# Reading a minibinder interface on NrnA

A tyrosine sits on a strand at this site, offering a broad aromatic ring beside a helix that carries both acidic and small nonpolar side chains. It belongs to our target, the bifunctional oligoribonuclease and PAP phosphatase NrnA from Corynebacterium. Every structure and outcome here comes from computational prediction, and none has been confirmed by experiment.

Target sequence: MGAKQPVIVLDHHATNEGFGDINLVDAQAESTTSIVYDLCQALGVEITPDIAKCLYAGLVSDTGGFRWGRPRIHELAQSLVEHGADIQQISHNLVDTYSLDDVRLIGQVLVSLRTGQSTRNSTGTNVNIVIACGIIAWLKGHSRDAVESIADYVRGLQGVDLAVVLKEYAQQTWTISLRSDSWDVAAIAGVCGGGGHVHAAGMTLYGTEQEIIGDIVAAVAAAPETAKL

Starting binder, 89 residues: MRVNASTPDGSLLLLIRFTDDDGELKLSKFSVDPSDLGRELRLEDDDGNRFRVKLRRISDDTLEITARFDDDDDDDAVTRIVPLPESFR

Predicted starting complex, target first:
Amino acid sequence: MGAKQPVIVLDHHATNEGFGDINLVDAQAESTTSIVYDLCQALGVEITPDIAKCLYAGLVSDTGGFRWGRPRIHELAQSLVEHGADIQQISHNLVDTYSLDDVRLIGQVLVSLRTGQSTRNSTGTNVNIVIACGIIAWLKGHSRDAVESIADYVRGLQGVDLAVVLKEYAQQTWTISLRSDSWDVAAIAGVCGGGGHVHAAGMTLYGTEQEIIGDIVAAVAAAPETAKL
Amino acid sequence: MRVNASTPDGSLLLLIRFTDDDGELKLSKFSVDPSDLGRELRLEDDDGNRFRVKLRRISDDTLEITARFDDDDDDDAVTRIVPLPESFR
Repeated sequence: MGAKQPVIVLDHHATNEGFGDINLVDAQAESTTSIVYDLCQALGVEITPDIAKCLYAGLVSDTGGFRWGRPRIHELAQSLVEHGADIQQISHNLVDTYSLDDVRLIGQVLVSLRTGQSTRNSTGTNVNIVIACGIIAWLKGHSRDAVESIADYVRGLQGVDLAVVLKEYAQQTWTISLRSDSWDVAAIAGVCGGGGHVHAAGMTLYGTEQEIIGDIVAAVAAAPETAKL
Repeated sequence: MRVNASTPDGSLLLLIRFTDDDGELKLSKFSVDPSDLGRELRLEDDDGNRFRVKLRRISDDTLEITARFDDDDDDDAVTRIVPLPESFR
């Protein structure tokens, strides 16, 4: 077990320090998929249909279903389909498949949406917030994929700057998704020790629903001025 | 005042939420590690707000966090129980 193996680091986050033997860090990359794809081309590695499927799923996930990213994301998607990724099968299996009970859960959360506001400490600007909340009693027994899809319904709501999805997967333990087209939600999440992408980020916090909402309102208030896009 | 935690990469980040004298919502964060267990920590944020915090392991899987402003009595402290961070195992 003492044989040395080279370490290759693949990352698209700007904060990666390059700790491997070979470091491929592209802070401008939309997804690790683009980095892996380029590596395969440079090494002459065949992108098999199984590899293409995984890379395509990663691309869809990291671009929010192609909602953001450089135009190259479409070239990558086209190439992965040509290598054998089946768009309909991937979409059906990963994104679009829900049971009747899962759809009813989504409806229950959407009917109970609430709105709120936070005022930015740095500028005094009001940030309009929509809150989708799934308590543990509602989420028990439902697929994580269905629960995680709730963010897609609320992120585009007119008149809303920030969409917040609170998911109580364990008692008083909240997995929180943040979505915004106009705010850097990774910066907002970073106030609470979370993170993610500019348009999609999250964190985990503990407490009651009201305490969690208060923490988020405070995080928005305290977020750096540059969080406004 | 409310206290919370985040566990990025299995470490512990303390989060202290309060309203300052100007009425602004503040959220101060502090990194702590296992050597801080059982000690009363004296913490100060970049704005000069001062806190007293105690961390106590209350089971194999849970951590108790007690926090107050430095100038408050112990009776004013707030308490939060969170899952034990991986780095504390």

The tyrosine is the target's Tyr206, and the helix includes Glu211, Asp215 and Ala218. The binder meets this surface with strands 1, 2, 3 and 7. Each design makes one or more swaps in the reference, meaning the best binder so far.

## 1. Arg17Lys

With Arg17Lys, the binder is predicted to bind the target far less tightly. On binder strand 2, Arg17 lies against the target's Gly214 and Ala218 and forms a salt bridge with Asp215. Lysine keeps the packing but loses the bridge, and the binder's Arg2 also loses its bridge to target Glu211.

Keeping a charge does not guarantee keeping its geometry. The shorter lysine seems to give up an interaction without supplying anything in return. The starting binder remains the reference.

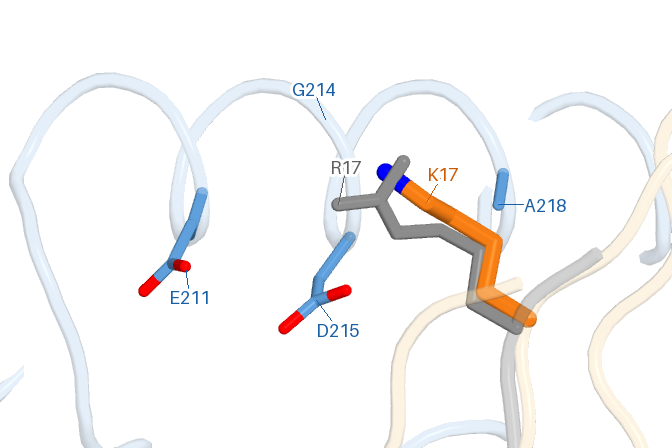
Arg17Lys near target Glu211, Gly214, Asp215 and Ala218, with the old side chain gray, the new one orange and target residues blue. These views use one predicted model apiece and draw its polar contacts as dashes; only those that persist from model to model count as bonds in the text.

## 2. Asp9Asn and Arg17Phe

The binder is modified through Asp9Asn and Arg17Phe, and its predicted affinity rises. Binder position 9, in a loop, makes no lasting target contact in either form. Phe17 trades the salt bridge for packing across the target's Cys192, Asp215, Ala218 and Ala219.

The binder's Arg2 shifts its salt bridge from target Glu211 to Asp215, while Ser6 loses a hydrogen bond to the backbone of target Cys192. Plausibly the ring covers a nonpolar patch while Arg2 looks after the acid, though the swaps are not tested separately. Both carry into the new reference.

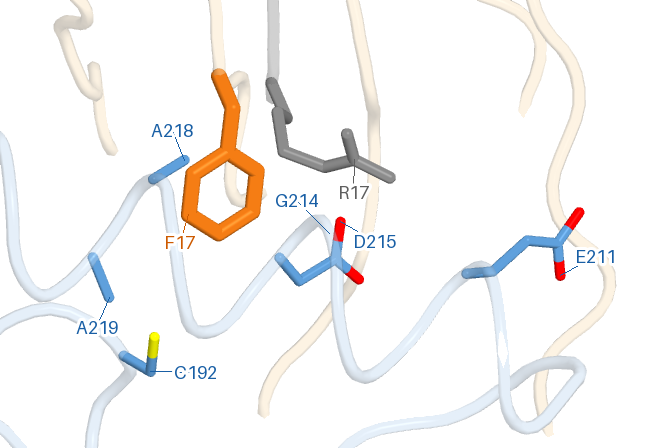
Arg17Phe with target Cys192, Glu211, Gly214, Asp215, Ala218 and Ala219.

## 3. Asn4Lys and Ser6His

Relative to the reference, the design with Asn4Lys and Ser6His probably binds far worse. On binder strand 1, Asn4 rests against the target's Leu205 and Tyr206 and hydrogen bonds to both the Tyr206 backbone and Asp215. Its neighbor Ser6 only grazes target Cys192 and Gly193.

The model cannot place this variant reliably, so there are no new contacts to read. Losing a compact amide that both donates and accepts hydrogen bonds is a possible cause. Neither swap is kept.

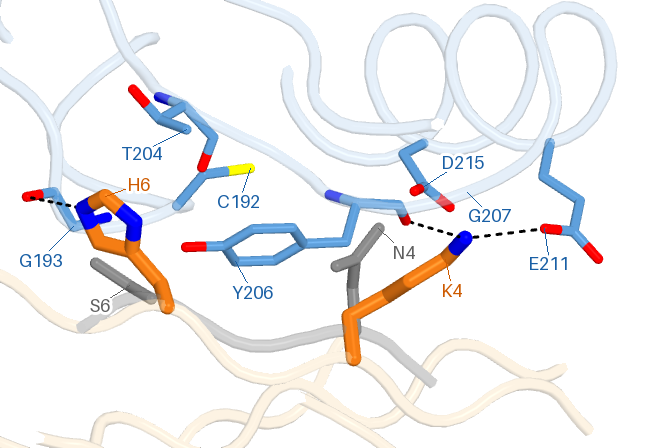
Asn4Lys and Ser6His near target Cys192, Gly193, Tyr206 and Asp215.

## 4. Leu27Ile

With Leu27Ile, the binder appears in the model to bind more tightly. In the reference, Leu27 on binder strand 3 contacts only the target's Val191. Isoleucine keeps that contact and also reaches Ala218 and Ala219, with some reshuffling of contacts at binder positions 2, 7 and 80.

The two side chains have the same size and similar hydrophobicity, which points to shape. Branching nearer the backbone suits a strand and may fit these small helical residues better. This design becomes the reference.

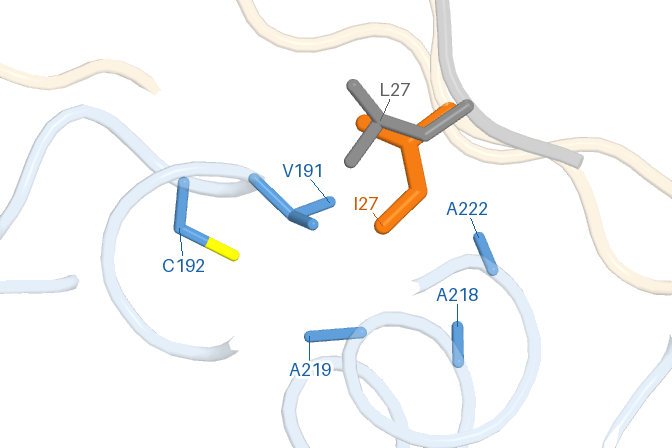
Leu27Ile among target Val191, Cys192, Ala218, Ala219 and Ala222.

## 5. Phe17Leu and Arg80Lys

The binder is altered through Phe17Leu and Arg80Lys, and its predicted affinity holds roughly steady. Leu17 keeps contact with the target's Asp215 but lets go of Cys192 and Ala218. On binder strand 7, Lys80 preserves arginine's packing on target Tyr206 and salt bridge to Glu211, and adds a hydrogen bond to the Tyr206 backbone.

The binder's Ser6 also regains its bond to the Cys192 backbone. Gains may offset losses, or both swaps may simply be mild. The reference stays as it is.

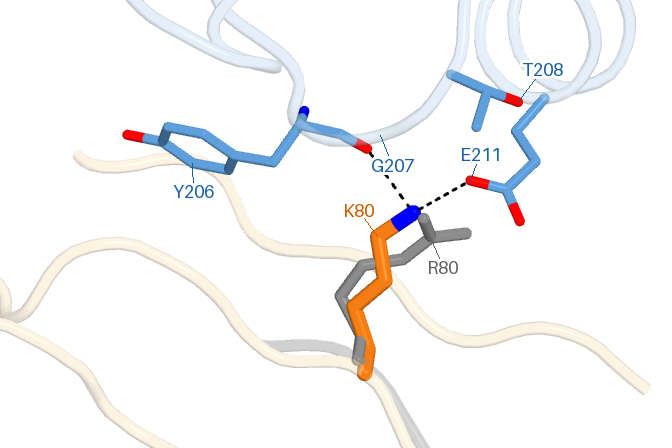
Arg80Lys beside target Tyr206, Gly207, Thr208 and Glu211.

## 6. Phe17Leu and Lys29Asn

Compared with the reference, the design with Phe17Leu and Lys29Asn is expected to bind far worse. Leu17 gives up the same packing as before. On binder strand 3, Lys29 hydrogen bonds to the backbone of target Gly190, whereas the shorter asparagine merely brushes Val191.

Because Leu17 is tolerated in design 5, suspicion falls on the loss of lysine's reach. The comparison is imperfect, since Lys80 could be compensating there. Both swaps are dropped.

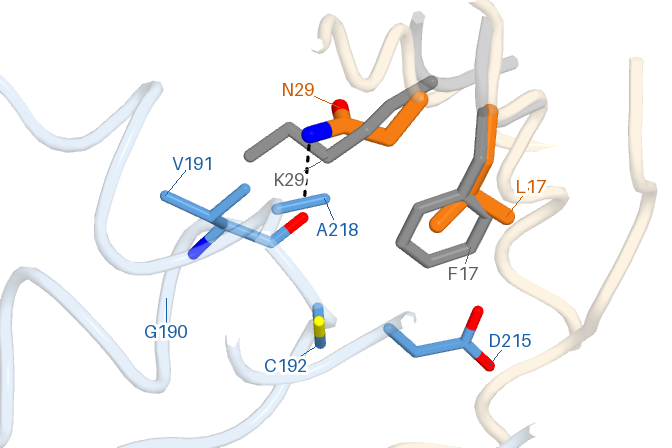
Phe17Leu and Lys29Asn with target Gly190, Val191, Cys192, Asp215 and Ala218.

## 7. Leu15Asn

With Leu15Asn, the modelled binder holds the target much less tightly. Leu15 on binder strand 2 packs against the target's Cys192, while asparagine makes only glancing contact with Val191 and Cys192.

New contacts elsewhere, including a salt bridge from binder Arg80 to target Asp215, do not make up the difference. A likely explanation is that a polar amide sheds water at this nonpolar spot without finding a hydrogen bonding partner. Leu15 stays.

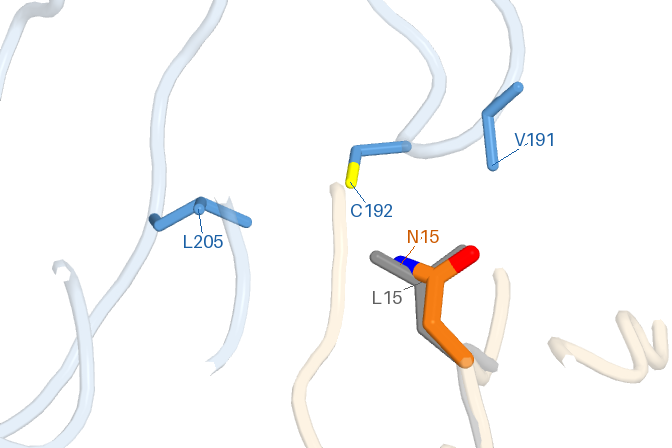
Leu15Asn near target Val191, Cys192 and Leu205.

## 8. Asn4His and Leu15Gln

The binder is changed through Asn4His and Leu15Gln, and its predicted affinity falls steeply. His4 still lies against the target's Leu205 and Tyr206 but lacks asparagine's hydrogen bonds to the Tyr206 backbone and Asp215. Gln15 still reaches target Cys192, although with a polar tip in place of leucine's hydrocarbon.

Each swap preserves contact while changing its chemistry, and either could be responsible. The reference is unchanged.

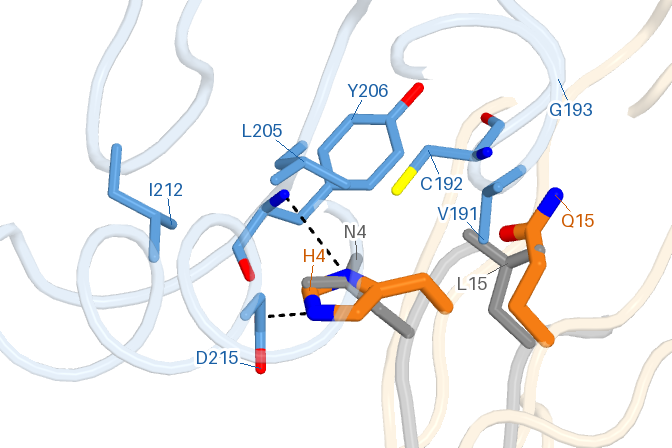
Asn4His and Leu15Gln with target Val191, Cys192, Leu205, Tyr206 and Asp215.

## 9. Leu25Lys and Arg80Val

Relative to the reference, the design with Leu25Lys and Arg80Val is predicted to bind better. On binder strand 3, Lys25 keeps the backbone hydrogen bond to target Asn121 and the packing on Ala218 and Ala221, and adds Val217. Lysine's long carbon chain can serve as a nonpolar surface.

Val80 stays against target Tyr206 but cannot form arginine's salt bridge to Glu211. The binder's Arg2 now bridges both Glu211 and Asp215 and hydrogen bonds to the Tyr206 backbone, perhaps because a competing positive charge is gone. Credit cannot be divided between the swaps, and both enter the new reference.

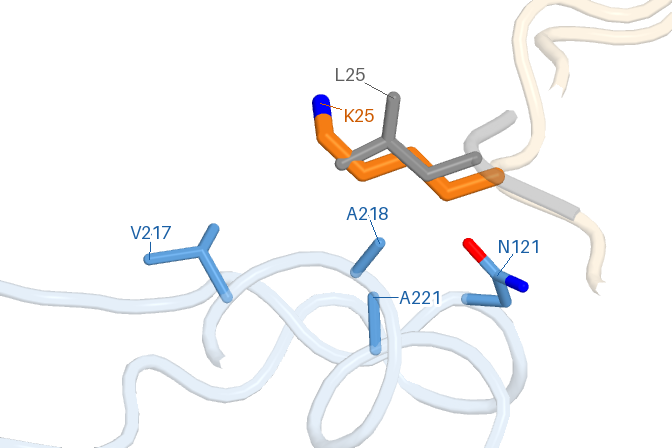
Leu25Lys with target Asn121, Val217, Ala218 and Ala221.

## 10. Arg2Tyr and Ser6His

With Arg2Tyr and Ser6His, the binder is computed to bind far less tightly. Tyr2 on binder strand 1 hardly reaches the target's Asp215, and arginine's salt bridges and its bond to the Tyr206 backbone disappear.

His6 keeps serine's contacts with target Gly193, adds a hydrogen bond to the Thr204 backbone and packs against Gly194 and Met203. Leaving the acids without their partner is the more evident cost, but histidine is not cleared, since it also appears in design 3. Neither swap is kept.

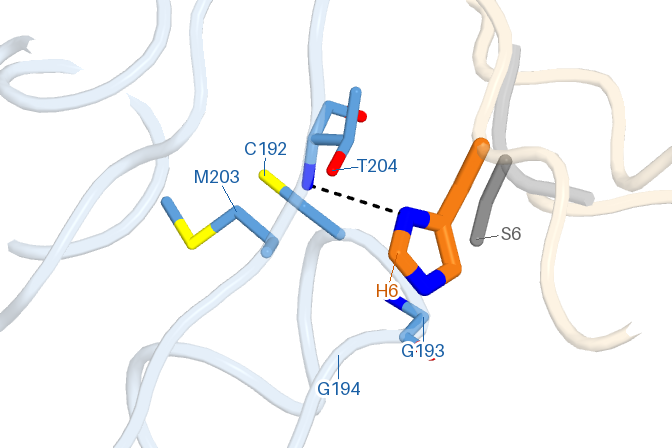
Ser6His near target Cys192, Gly193, Gly194, Met203 and Thr204.

## 11. Lys29Phe and Ile81His

The binder is modified through Lys29Phe and Ile81His, and its predicted affinity drops sharply. It also settles into a different pose. Position 29 no longer bonds to the backbone of target Gly190, and the phenylalanine instead meets Gln117, Ile213 and Val217.

On binder strand 7, Ile81 only skims target Tyr206, and His81 makes no persistent contact. As in design 6, losing Lys29 accompanies a large decline, which suggests that it helps position the binder. The reference stands.

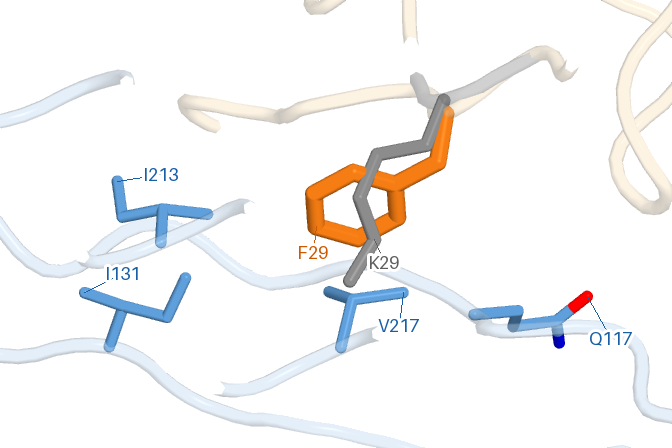
Lys29Phe, with the old binder laid onto the new pose, near target Gln117, Ile131, Ile213 and Val217.

## 12. Asn4Ala and Lys25Leu

Against the reference, the design with Asn4Ala and Lys25Leu probably binds much worse. Ala4 loses asparagine's hydrogen bonds and its packing on target Leu205 and Tyr206, leaving only a faint touch on Asp215. The binder's Ser6 also stops packing on target Gly193.

Leu25 reproduces the contacts of Lys25, and leucine occupies this position in earlier references. Position 4 is therefore the likelier source of the loss. Both swaps are discarded.

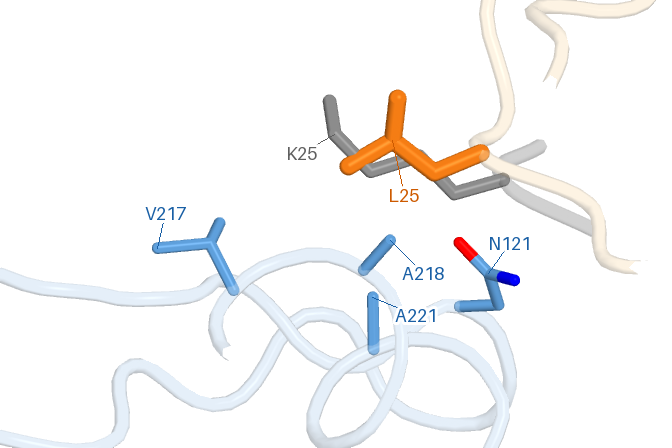
Lys25Leu with target Asn121, Val217, Ala218 and Ala221.

## 13. Ile81Leu

With Ile81Leu, the binder is predicted to bind about as tightly as before. Both side chains have only marginal contact with the target's Tyr206.

This is the reverse of the exchange at binder position 27 in design 4. Branching presumably matters less where there is so little target surface to fit. The reference keeps Ile81.

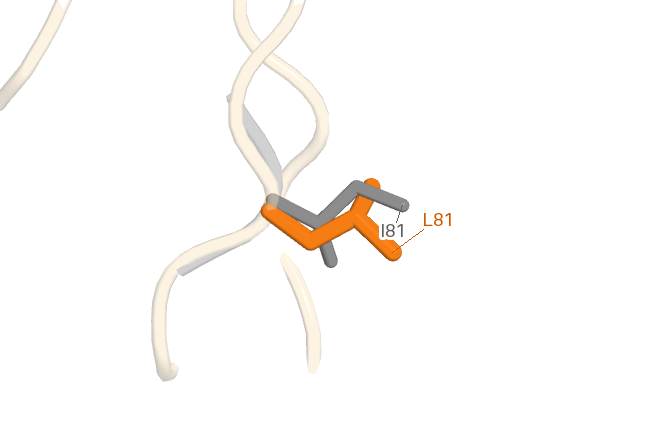
Ile81Leu, with no target residue close enough to be drawn.

## 14. Arg2Ile and Lys25Arg

The binder is altered through Arg2Ile and Lys25Arg, and its predicted affinity falls greatly. No trustworthy pose emerges, so we can reason only from the old contacts.

Isoleucine cannot replace the salt bridges from binder Arg2 to target Glu211 and Asp215. Arg25 retains a long, positive side chain at the position that faces target Val217, Ala218 and Ala221. Together with design 10, this implicates position 2 without proving it. Neither swap carries forward.

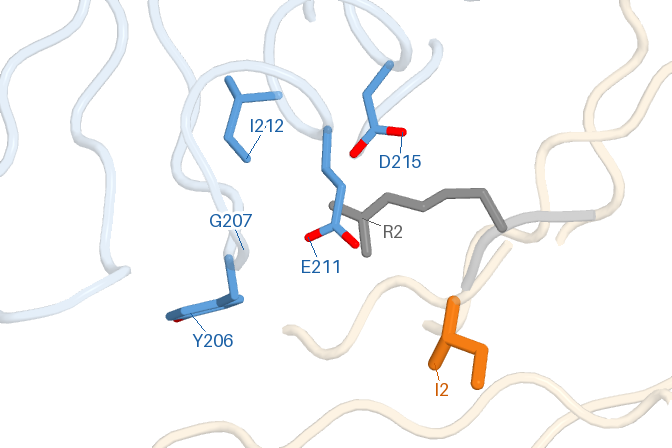
Arg2Ile, with the variant laid onto the earlier design's pose, near target Tyr206, Glu211 and Asp215.

## 15. Asn4Asp and Val82Arg

Relative to the reference, the design with Asn4Asp and Val82Arg is expected to bind far worse. Asp4 retains packing and a backbone hydrogen bond with target Tyr206, but puts a negative charge beside Asp215, where asparagine makes a hydrogen bond.

On binder strand 7, Arg82 keeps valine's contact with Tyr206 and adds a bond to its backbone. However, binder Val80 loses touch with Tyr206, and Ser6 with target Gly193. Charge repulsion is a reasonable explanation, though arginine's bulk may contribute. Both swaps are set aside.

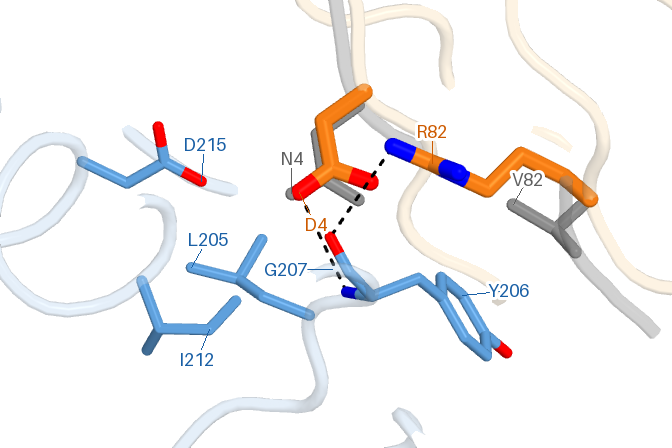
Asn4Asp and Val82Arg with target Leu205, Tyr206, Gly207, Ile212 and Asp215.

## What this target wants from a binder

The best binder overall is design 9, which carries Asp9Asn, Arg17Phe, Leu25Lys, Leu27Ile and Arg80Val. It is predicted to bind far better than the starting binder, and its interface is modelled with confidence.

Final binder: MRVNASTPNGSLLLLIFFTDDDGEKKISKFSVDPSDLGRELRLEDDDGNRFRVKLRRISDDTLEITARFDDDDDDDAVTVIVPLPESFR

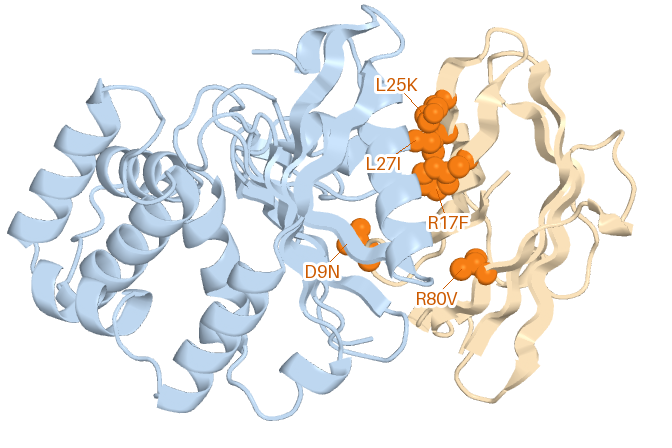
The whole final complex, with the target pale blue, the binder pale orange and side chains that differ from the start as orange spheres.

The predictions favor precise polar partners on binder strand 1. Arg2 pairs with the target's Glu211 and Asp215, while the small, neutral Asn4 links Asp215 and the Tyr206 backbone. On strand 3, the long Lys29 reaches the backbone of target Gly190. Every design replacing one of these binder residues fares far worse, although always alongside a second swap.

They also favor well-fitted nonpolar side chains over the target's Val191, Cys192, Ala218 and Ala219, supplied by binder Leu15, Ile27 and Phe17. The single-swap evidence is clearest for Leu15 and Ile27, while position 17 accepts leucine in one setting. Binder position 25 contributes a carbon chain along the helix and a backbone bond to target Asn121. Val80, Val82 and Pro83 cover target Tyr206, with no apparent need for a charge at position 80.

The predictions argue against polar amides at binder position 15, lysine at 17, an acid beside target Asp215, and any swap that gains packing at the expense of the polar links at positions 2, 4 and 29.